The binder covers a patch of helices and connecting loops on a PadR N-terminal domain-containing transcription regulator from Actinomycetes. The helices present small hydrophobic side chains and a histidine, an adjoining loop carries several aspartates, and an arginine lies on a helical stretch later in the chain.

Target sequence: MTGPTRAVLHVFLSADDVDHYGLAIGAATRLPSGTVHPILARLEGLDWLSSRWEDVDPADAGRPRRRLYRLTESGRTQARAAVAAADERRARLARRPALTPVQP

The binder is an antibody Fv, starting from: VH: QVQLVQSGAEVKKPGASVKVSCKAFGYNFLMYAIHWVRQAPGQGLEWVGWINPSSGVTRYAQKFQGRVTMTRDTSISTAYMELSRLRSDDTAVYYCARKSVTLGGALDSWGQGTMVTVSS VL: DIQMTQSPSSVSASVGDRVTIACQASQYISKDLNWYQQRPGKAPQLLIYAASTLLSGVPSRFSGSGSGTDFTLTINSLQPEDFATYYCQQSYSSIYTFGGGTKLEIK

Structure prediction before any mutation:
Amino acid sequence: MTGPTRAVLHVFLSADDVDHYGLAIGAATRLPSGTVHPILARLEGLDWLSSRWEDVDPADAGRPRRRLYRLTESGRTQARAAVAAADERRARLARRPALTPVQP
Amino acid sequence: QVQLVQSGAEVKKPGASVKVSCKAFGYNFLMYAIHWVRQAPGQGLEWVGWINPSSGVTRYAQKFQGRVTMTRDTSISTAYMELSRLRSDDTAVYYCARKSVTLGGALDSWGQGTMVTVSS
Amino acid sequence: DIQMTQSPSSVSASVGDRVTIACQASQYISKDLNWYQQRPGKAPQLLIYAASTLLSGVPSRFSGSGSGTDFTLTINSLQPEDFATYYCQQSYSSIYTFGGGTKLEIK
Repeated sequence: MTGPTRAVLHVFLSADDVDHYGLAIGAATRLPSGTVHPILARLEGLDWLSSRWEDVDPADAGRPRRRLYRLTESGRTQARAAVAAADERRARLARRPALTPVQP
Repeated sequence: QVQLVQSGAEVKKPGASVKVSCKAFGYNFLMYAIHWVRQAPGQGLEWVGWINPSSGVTRYAQKFQGRVTMTRDTSISTAYMELSRLRSDDTAVYYCARKSVTLGGALDSWGQGTMVTVSS
Repeated sequence: DIQMTQSPSSVSASVGDRVTIACQASQYISKDLNWYQQRPGKAPQLLIYAASTLLSGVPSRFSGSGSGTDFTLTINSLQPEDFATYYCQQSYSSIYTFGGGTKLEIK
């Protein structure tokens, strides 16, 4: 799992049964849209995310409709496992004992 | 170092509103939901709701629907909870807490609490 | 909403005793069950997450177990600093709920 993908999944897991949209994900992760959107497309292709257009009239909202993404049931389970495994590996590496400085 | 610092104690009359603030330090405010939990004197913990700081999306406990509003100001990393039409049984300590991502969704950092007293 | 039933509501025990606190969910919550300790006048603090995983720095005399609907917190060899109220909480739903609490009194 790449660092950018982990960051995107982190956003979804922070509020894991609501919709998110690309601009807010980019702001939270500090990733450019050219990085965020391919990740969203890949995760949707894996059925970890589903998406839909926002149900607003652009004239009434004063802006274009946003593409809304949400974790699927499968994606929620797999994202939790993948992020937890990655963090466990990082925590284990950070706590590795210093190699013994003196050996017989 | 993760820290949540809340506004000071409030005394209110029935029918008024209160707005409690929760300022976040030491982490990316936009990447973690902020939950609000209250505790009446001598009572247990009662979940009020949460806000996602990046989108502003909220979820409230049924009991508080129509009386609670959670907002945030991302420029100062601060979450707010406003409770309206106060009654005496709203007297409680109100906590903000951060939802973890990797600790099973547990509330891994808590503010110090804000005492709200509602009395005639 | 998922109801969390915690028992007993209070327990009195001596230093060195083993104490077990039960928490039952009204529906399946996998292992998404967390335990908090609250000392008098203080905010709650996370002890255990994912039913059985101790937060870093929590003494090993604490342990958690369970899955599905039935969970336990065990304190082996009770210490004076363990006097507090303990809460279980489910994070399976985006609507969180707490157990009613267990006040542990050291006698």

No experiment stands behind the structures or binding outcomes here; all are computed predictions. Binder residues are marked HC (heavy chain) or LC (light chain) and numbered sequentially along each chain, and unmarked residues are the target's. Each variant is compared with the parent sequence, the best design so far.

## Variant 1: HC G105D

HC G105D seems to hurt predicted binding badly. The CDR-H3 glycine has no consistent target contact, and with aspartate the complex cannot be modelled reliably, so the contacts offer no explanation. The parent sequence stays.

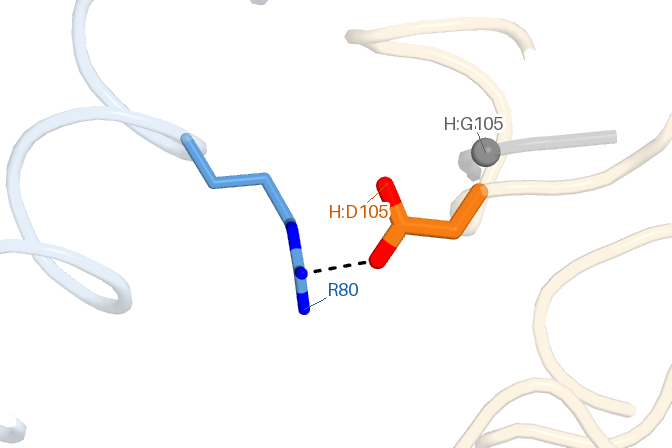
HC G105D is shown with target R80, with the old residue in gray, the new in orange and the target in blue. Dashes in these pictures mark polar contacts in a single prediction; the text follows the consensus of the predictions, so the two can differ.

## Variant 2: HC N52V

Against the parent sequence, HC N52V is predicted to bind far better. Both side chains rest against loop residue A15 from CDR-H2, and nonpolar valine probably suits that methyl group better than a polar amide does. The gain comes even though HC W50 leaves A15 and LC D32 loses its salt bridge to R80. The mutation is carried forward.

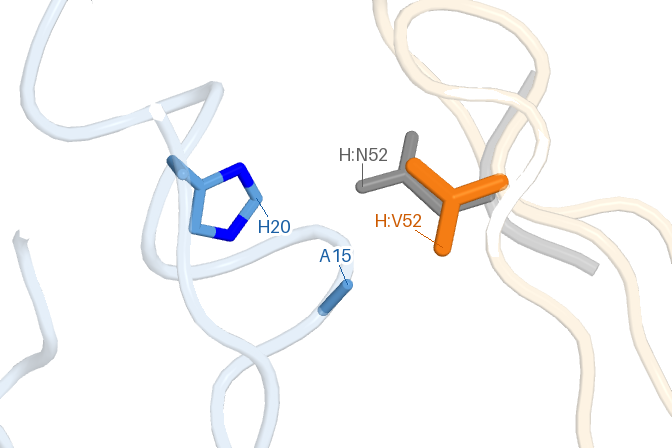
HC N52V is shown with target A15 and H20.

## Variant 3: HC K99V

Given HC K99V, the binder is expected to bind far worse. The CDR-H3 lysine lies against S14 and pairs with D16, while the valine variant has no dependable placement. Valine presumably lacks the reach and polar tip needed beside this acidic loop. Lysine stays.

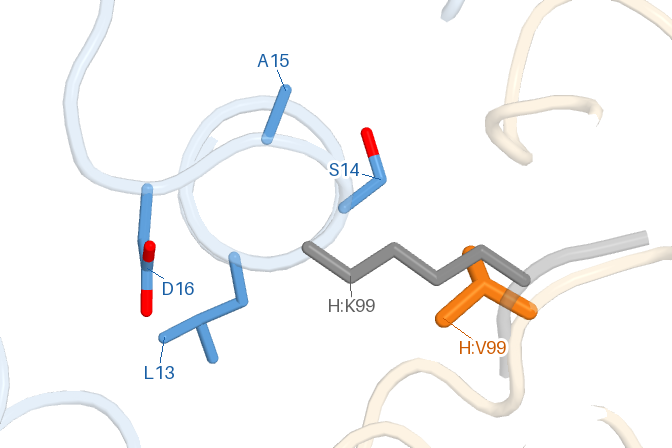
HC K99V is shown with target L13, S14, A15 and D16.

## Variant 4: HC M31I

Modelled with the target, HC M31I appears a much weaker binder. The CDR-H1 methionine nestles among H10, V11, A28 and T29, and its backbone hydrogen-bonds to H10. Isoleucine yields no trustworthy complex, perhaps because a shorter, branched side chain fits poorly among these helical residues. Methionine stays.

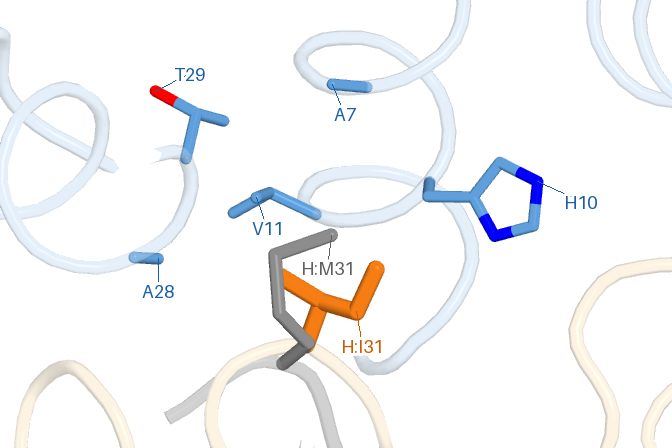
HC M31I is shown with target A7, H10, V11, A28 and T29.

## Variant 5: HC Y32L

With HC Y32L, the predicted hold on the target is far looser. The CDR-H1 tyrosine leans on H10, and with leucine the binding geometry is uncertain. Leucine may be a poor substitute for tyrosine's flat ring against the histidine. The mutation is dropped.

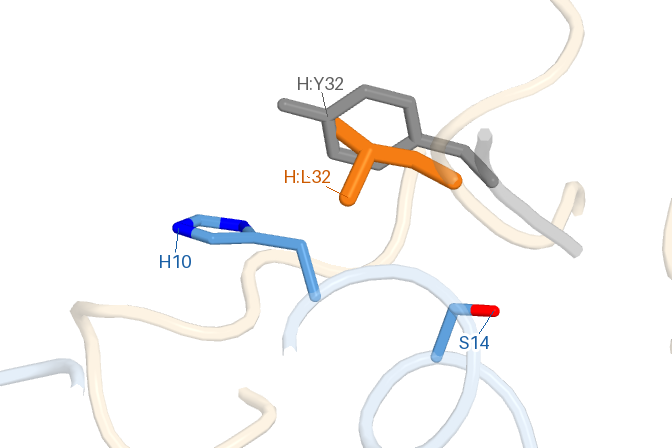
HC Y32L is shown with target H10 and S14.

## Variant 6: HC Y32S

The expected effect of HC Y32S on affinity is detrimental. Serine gives up the packing against H10 and only grazes S14. The hydrogen bond from HC M31 to H10 and the salt bridge from HC K99 to D16 also go. HC W50 regains A15, and hydrogen bonds form from HC K99 to the L13 backbone and from HC T102 to D87, but these apparently do not compensate. Tyrosine stays.

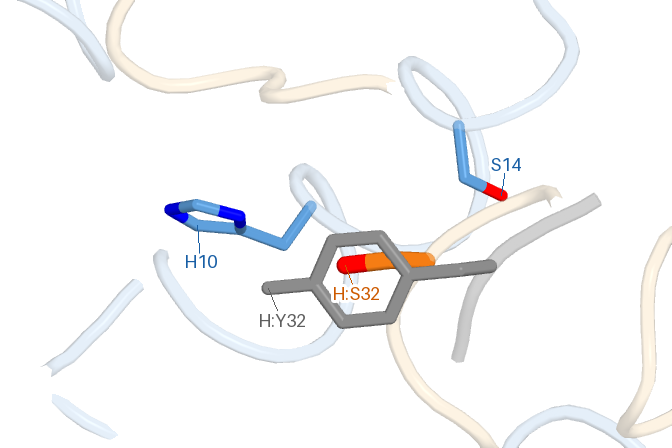
HC Y32S is shown with target H10 and S14.

## Variant 7: HC V101H

HC V101H looks very damaging to predicted binding. Histidine keeps this CDR-H3 position's contacts with H10, L13 and S14 and adds a hydrogen bond to H10. However, HC M31 loses its own bond to H10 and its packing against V11 and T29. The larger ring may displace the methionine, outweighing gains at HC W50 and HC K99. Valine stays.

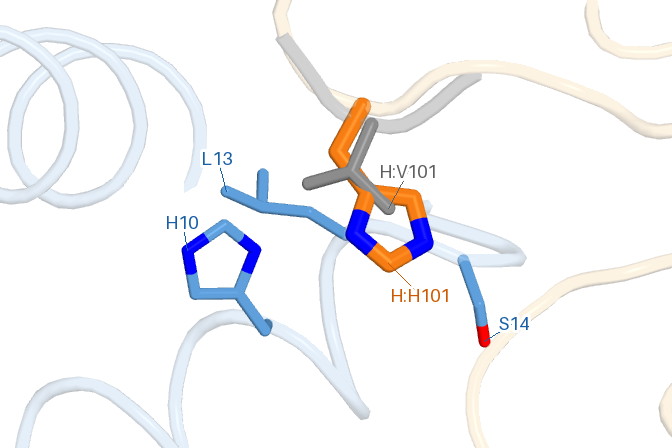
HC V101H is shown with target H10, L13 and S14.

## Variant 8: HC S55N

Compared with the parent sequence, HC S55N is computed to bind better. The CDR-H2 serine only brushes Y21, whereas asparagine hydrogen-bonds to the backbone of loop residue D19. The amide's extra reach plausibly explains the gain, although HC K99 loses its salt bridge to D16. The parent sequence becomes HC N52V/S55N.

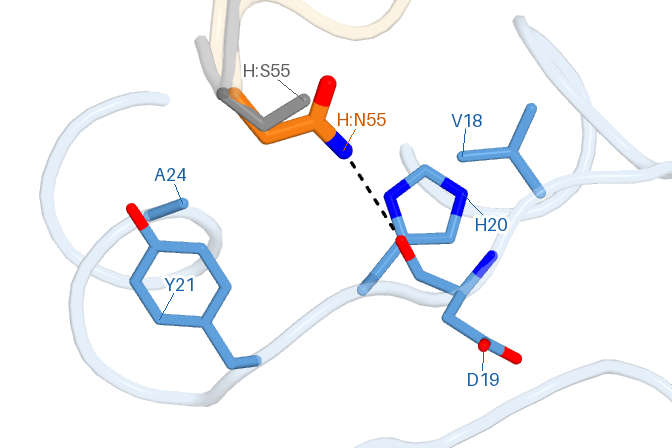
HC S55N is shown with target V18, D19, H20, Y21 and A24.

## Variant 9: HC Y32H

If the binder carries HC Y32H, it is predicted to bind far worse. The tyrosine's contact with H10 gives way to an unreliable model of the complex. Histidine is aromatic but smaller and more polar, which suggests that a ring alone is not enough. Tyrosine stays.

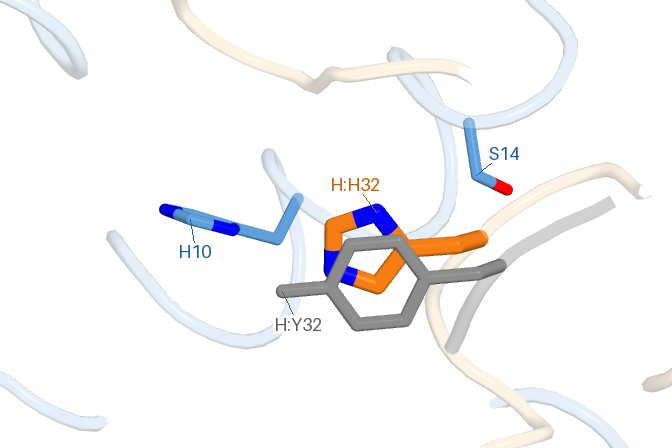
HC Y32H is shown with target H10 and S14.

## Variant 10: HC L30W

In the modelled complex, HC L30W is seemingly a far weaker binder. Tryptophan covers A27 and A28 as the CDR-H1 leucine does, but neighbouring HC M31 loses V11 and T29. The added bulk may lever the methionine out of place. Leucine stays.

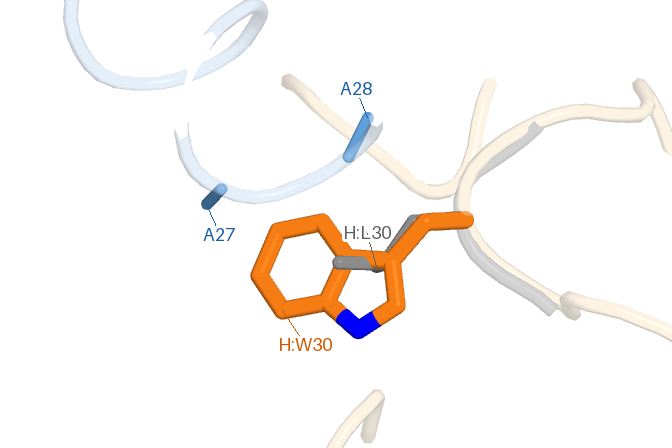
HC L30W is shown with target A27 and A28.

## Variant 11: HC S54G

HC S54G greatly loosens the computed hold on the target. The CDR-H2 serine skims A24 and A28, and glycine skims only A24. HC Y32 even gains a hydrogen bond to H10, and HC K99 a contact with S14. The contacts do not explain the loss, though glycine may make the loop too flexible. Serine stays.

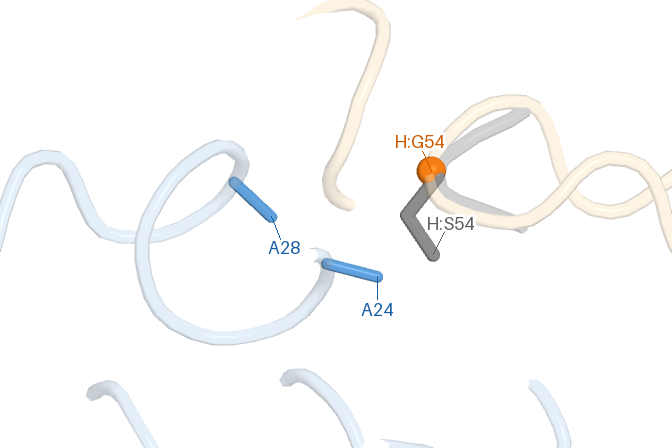
HC S54G is shown with target A24 and A28.

## Variant 12: HC M31L

For predicted affinity, HC M31L is strongly detrimental. Methionine's fit among H10, V11, A28 and T29 is replaced by no convincing arrangement. Leucine and isoleucine are both hydrophobic, so the position probably depends on methionine's flexible, unbranched shape. Methionine stays.

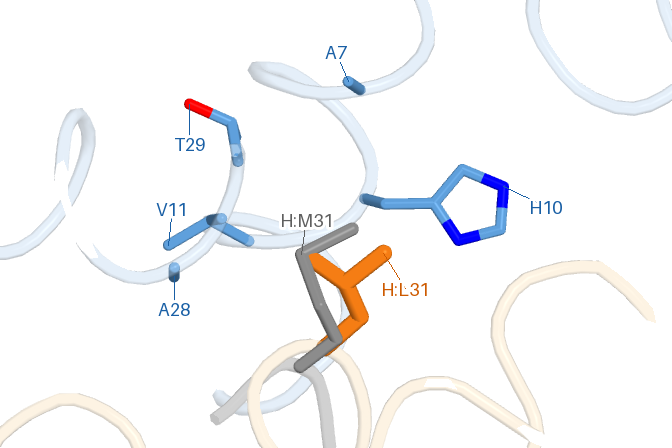
HC M31L is shown with target A7, H10, V11, A28 and T29.

## Variant 13: HC W50I

HC W50I seems not to matter for predicted binding. The CDR-H2 tryptophan touches V18, while isoleucine makes no lasting contact and HC K99 picks up S14. The tryptophan contact may be dispensable because HC V57 also covers V18. The parent sequence is unchanged.

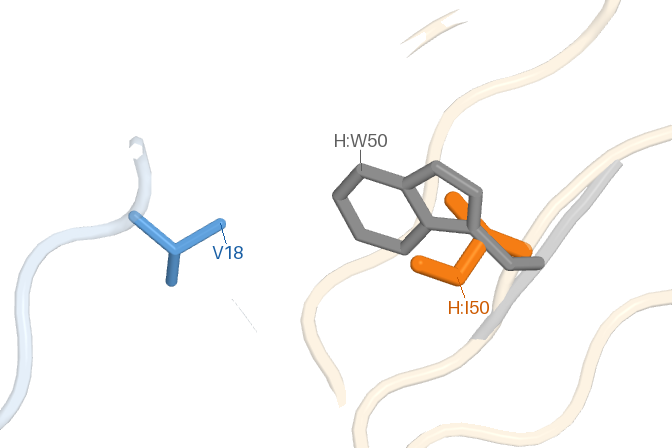
HC W50I is shown with target V18.

## Variant 14: HC G105D

Against the current parent sequence, HC G105D is predicted to bind better. Where glycine has no consistent contact, aspartate forms a salt bridge with R80, despite sitting near the like-charged D16. HC K99 also gains a hydrogen bond to the L13 backbone and contact with S14.

The same mutation fares far worse in variant 1, so its effect depends on the HC N52V/S55N background. One possibility is that R80, no longer paired with LC D32, is free to take a new partner. The mutation is carried forward.

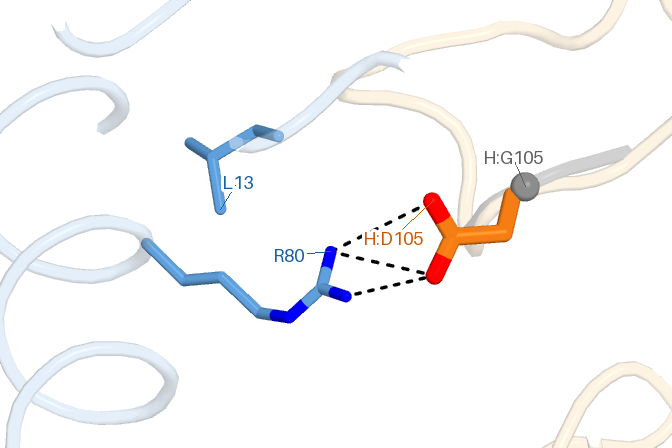
HC G105D is shown with target L13 and R80.

## Variant 15: HC L30V

Given HC L30V, the binder is expected to bind much worse. Leucine spans A27 and A28, whereas the valine variant cannot be placed with any certainty. Valine may be too short here, just as tryptophan may be too large. Leucine stays.

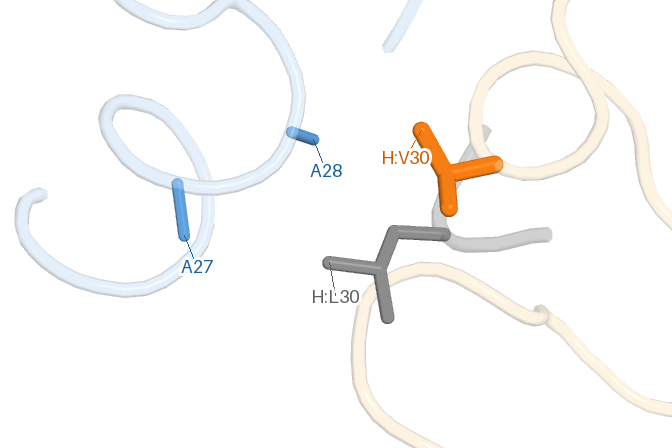
HC L30V is shown with target A27 and A28.

## Variant 16: HC S54I

Modelled on the target, HC S54I appears a weaker binder. Isoleucine presses against V11, A24 and A28, which serine only grazes. In exchange, HC L30 loses A27, HC V52 loses A15, and HC R59 loses its salt bridge to D17. The larger side chain probably pushes these residues off their partners. Serine stays.

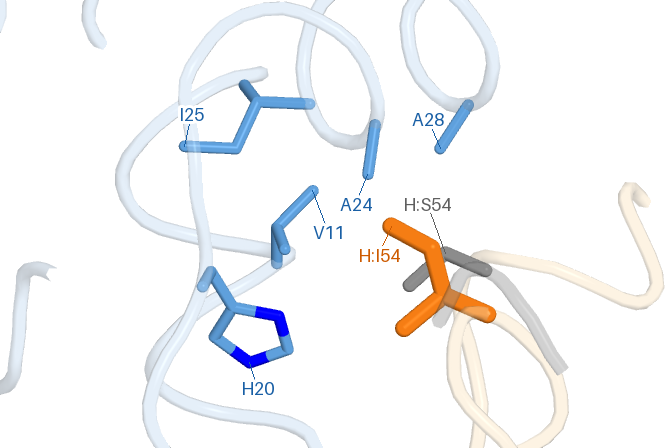
HC S54I is shown with target V11, H20, A24, I25 and A28.

## Final design

The best design is HC N52V/S55N/G105D, which has a confidently modelled interface and is predicted to bind far better than the start.

Final sequence: VH: QVQLVQSGAEVKKPGASVKVSCKAFGYNFLMYAIHWVRQAPGQGLEWVGWIVPSNGVTRYAQKFQGRVTMTRDTSISTAYMELSRLRSDDTAVYYCARKSVTLGDALDSWGQGTMVTVSS VL: DIQMTQSPSSVSASVGDRVTIACQASQYISKDLNWYQQRPGKAPQLLIYAASTLLSGVPSRFSGSGSGTDFTLTINSLQPEDFATYYCQQSYSSIYTFGGGTKLEIK

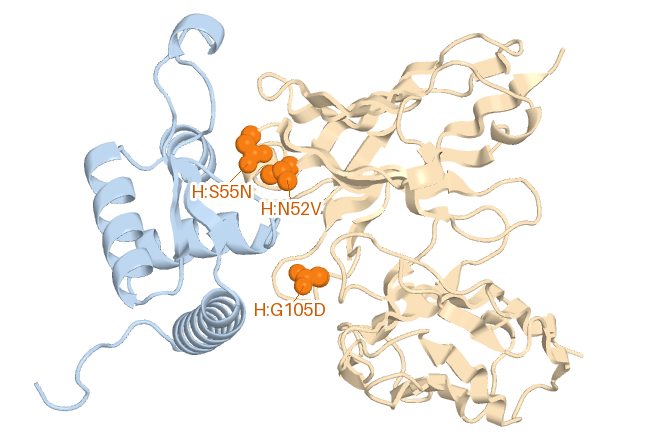
The final complex is shown with the target in pale blue, the binder in pale orange and the HC N52V/S55N/G105D side chains as orange spheres.

## What the predictions favor

On the helical surface, the predictions favor closely fitted, largely hydrophobic side chains: leucine at HC 30 against A27 and A28, methionine at HC 31 among A7, H10, V11, A28 and T29, and tyrosine at HC 32 and valine at HC 101 beside H10.

Around the acidic loop, they favor valine at HC 52 against A15, asparagine at HC 55 reaching the D19 backbone, and lysine at HC 99 along L13 and S14. HC R59 and LC S94 engage D17, though neither is varied. Aspartate at HC 105 pairs with R80, but is favored only in the background carrying HC N52V/S55N. HC 50 tolerates isoleucine.

The predictions argue against branching at HC 31, replacing HC Y32 or HC K99, resizing HC L30, enlarging HC V101, and trading HC S54 for glycine or a bulky residue. On this target, a new local contact is a poor trade when it unsettles the packing of HC L30 or HC M31.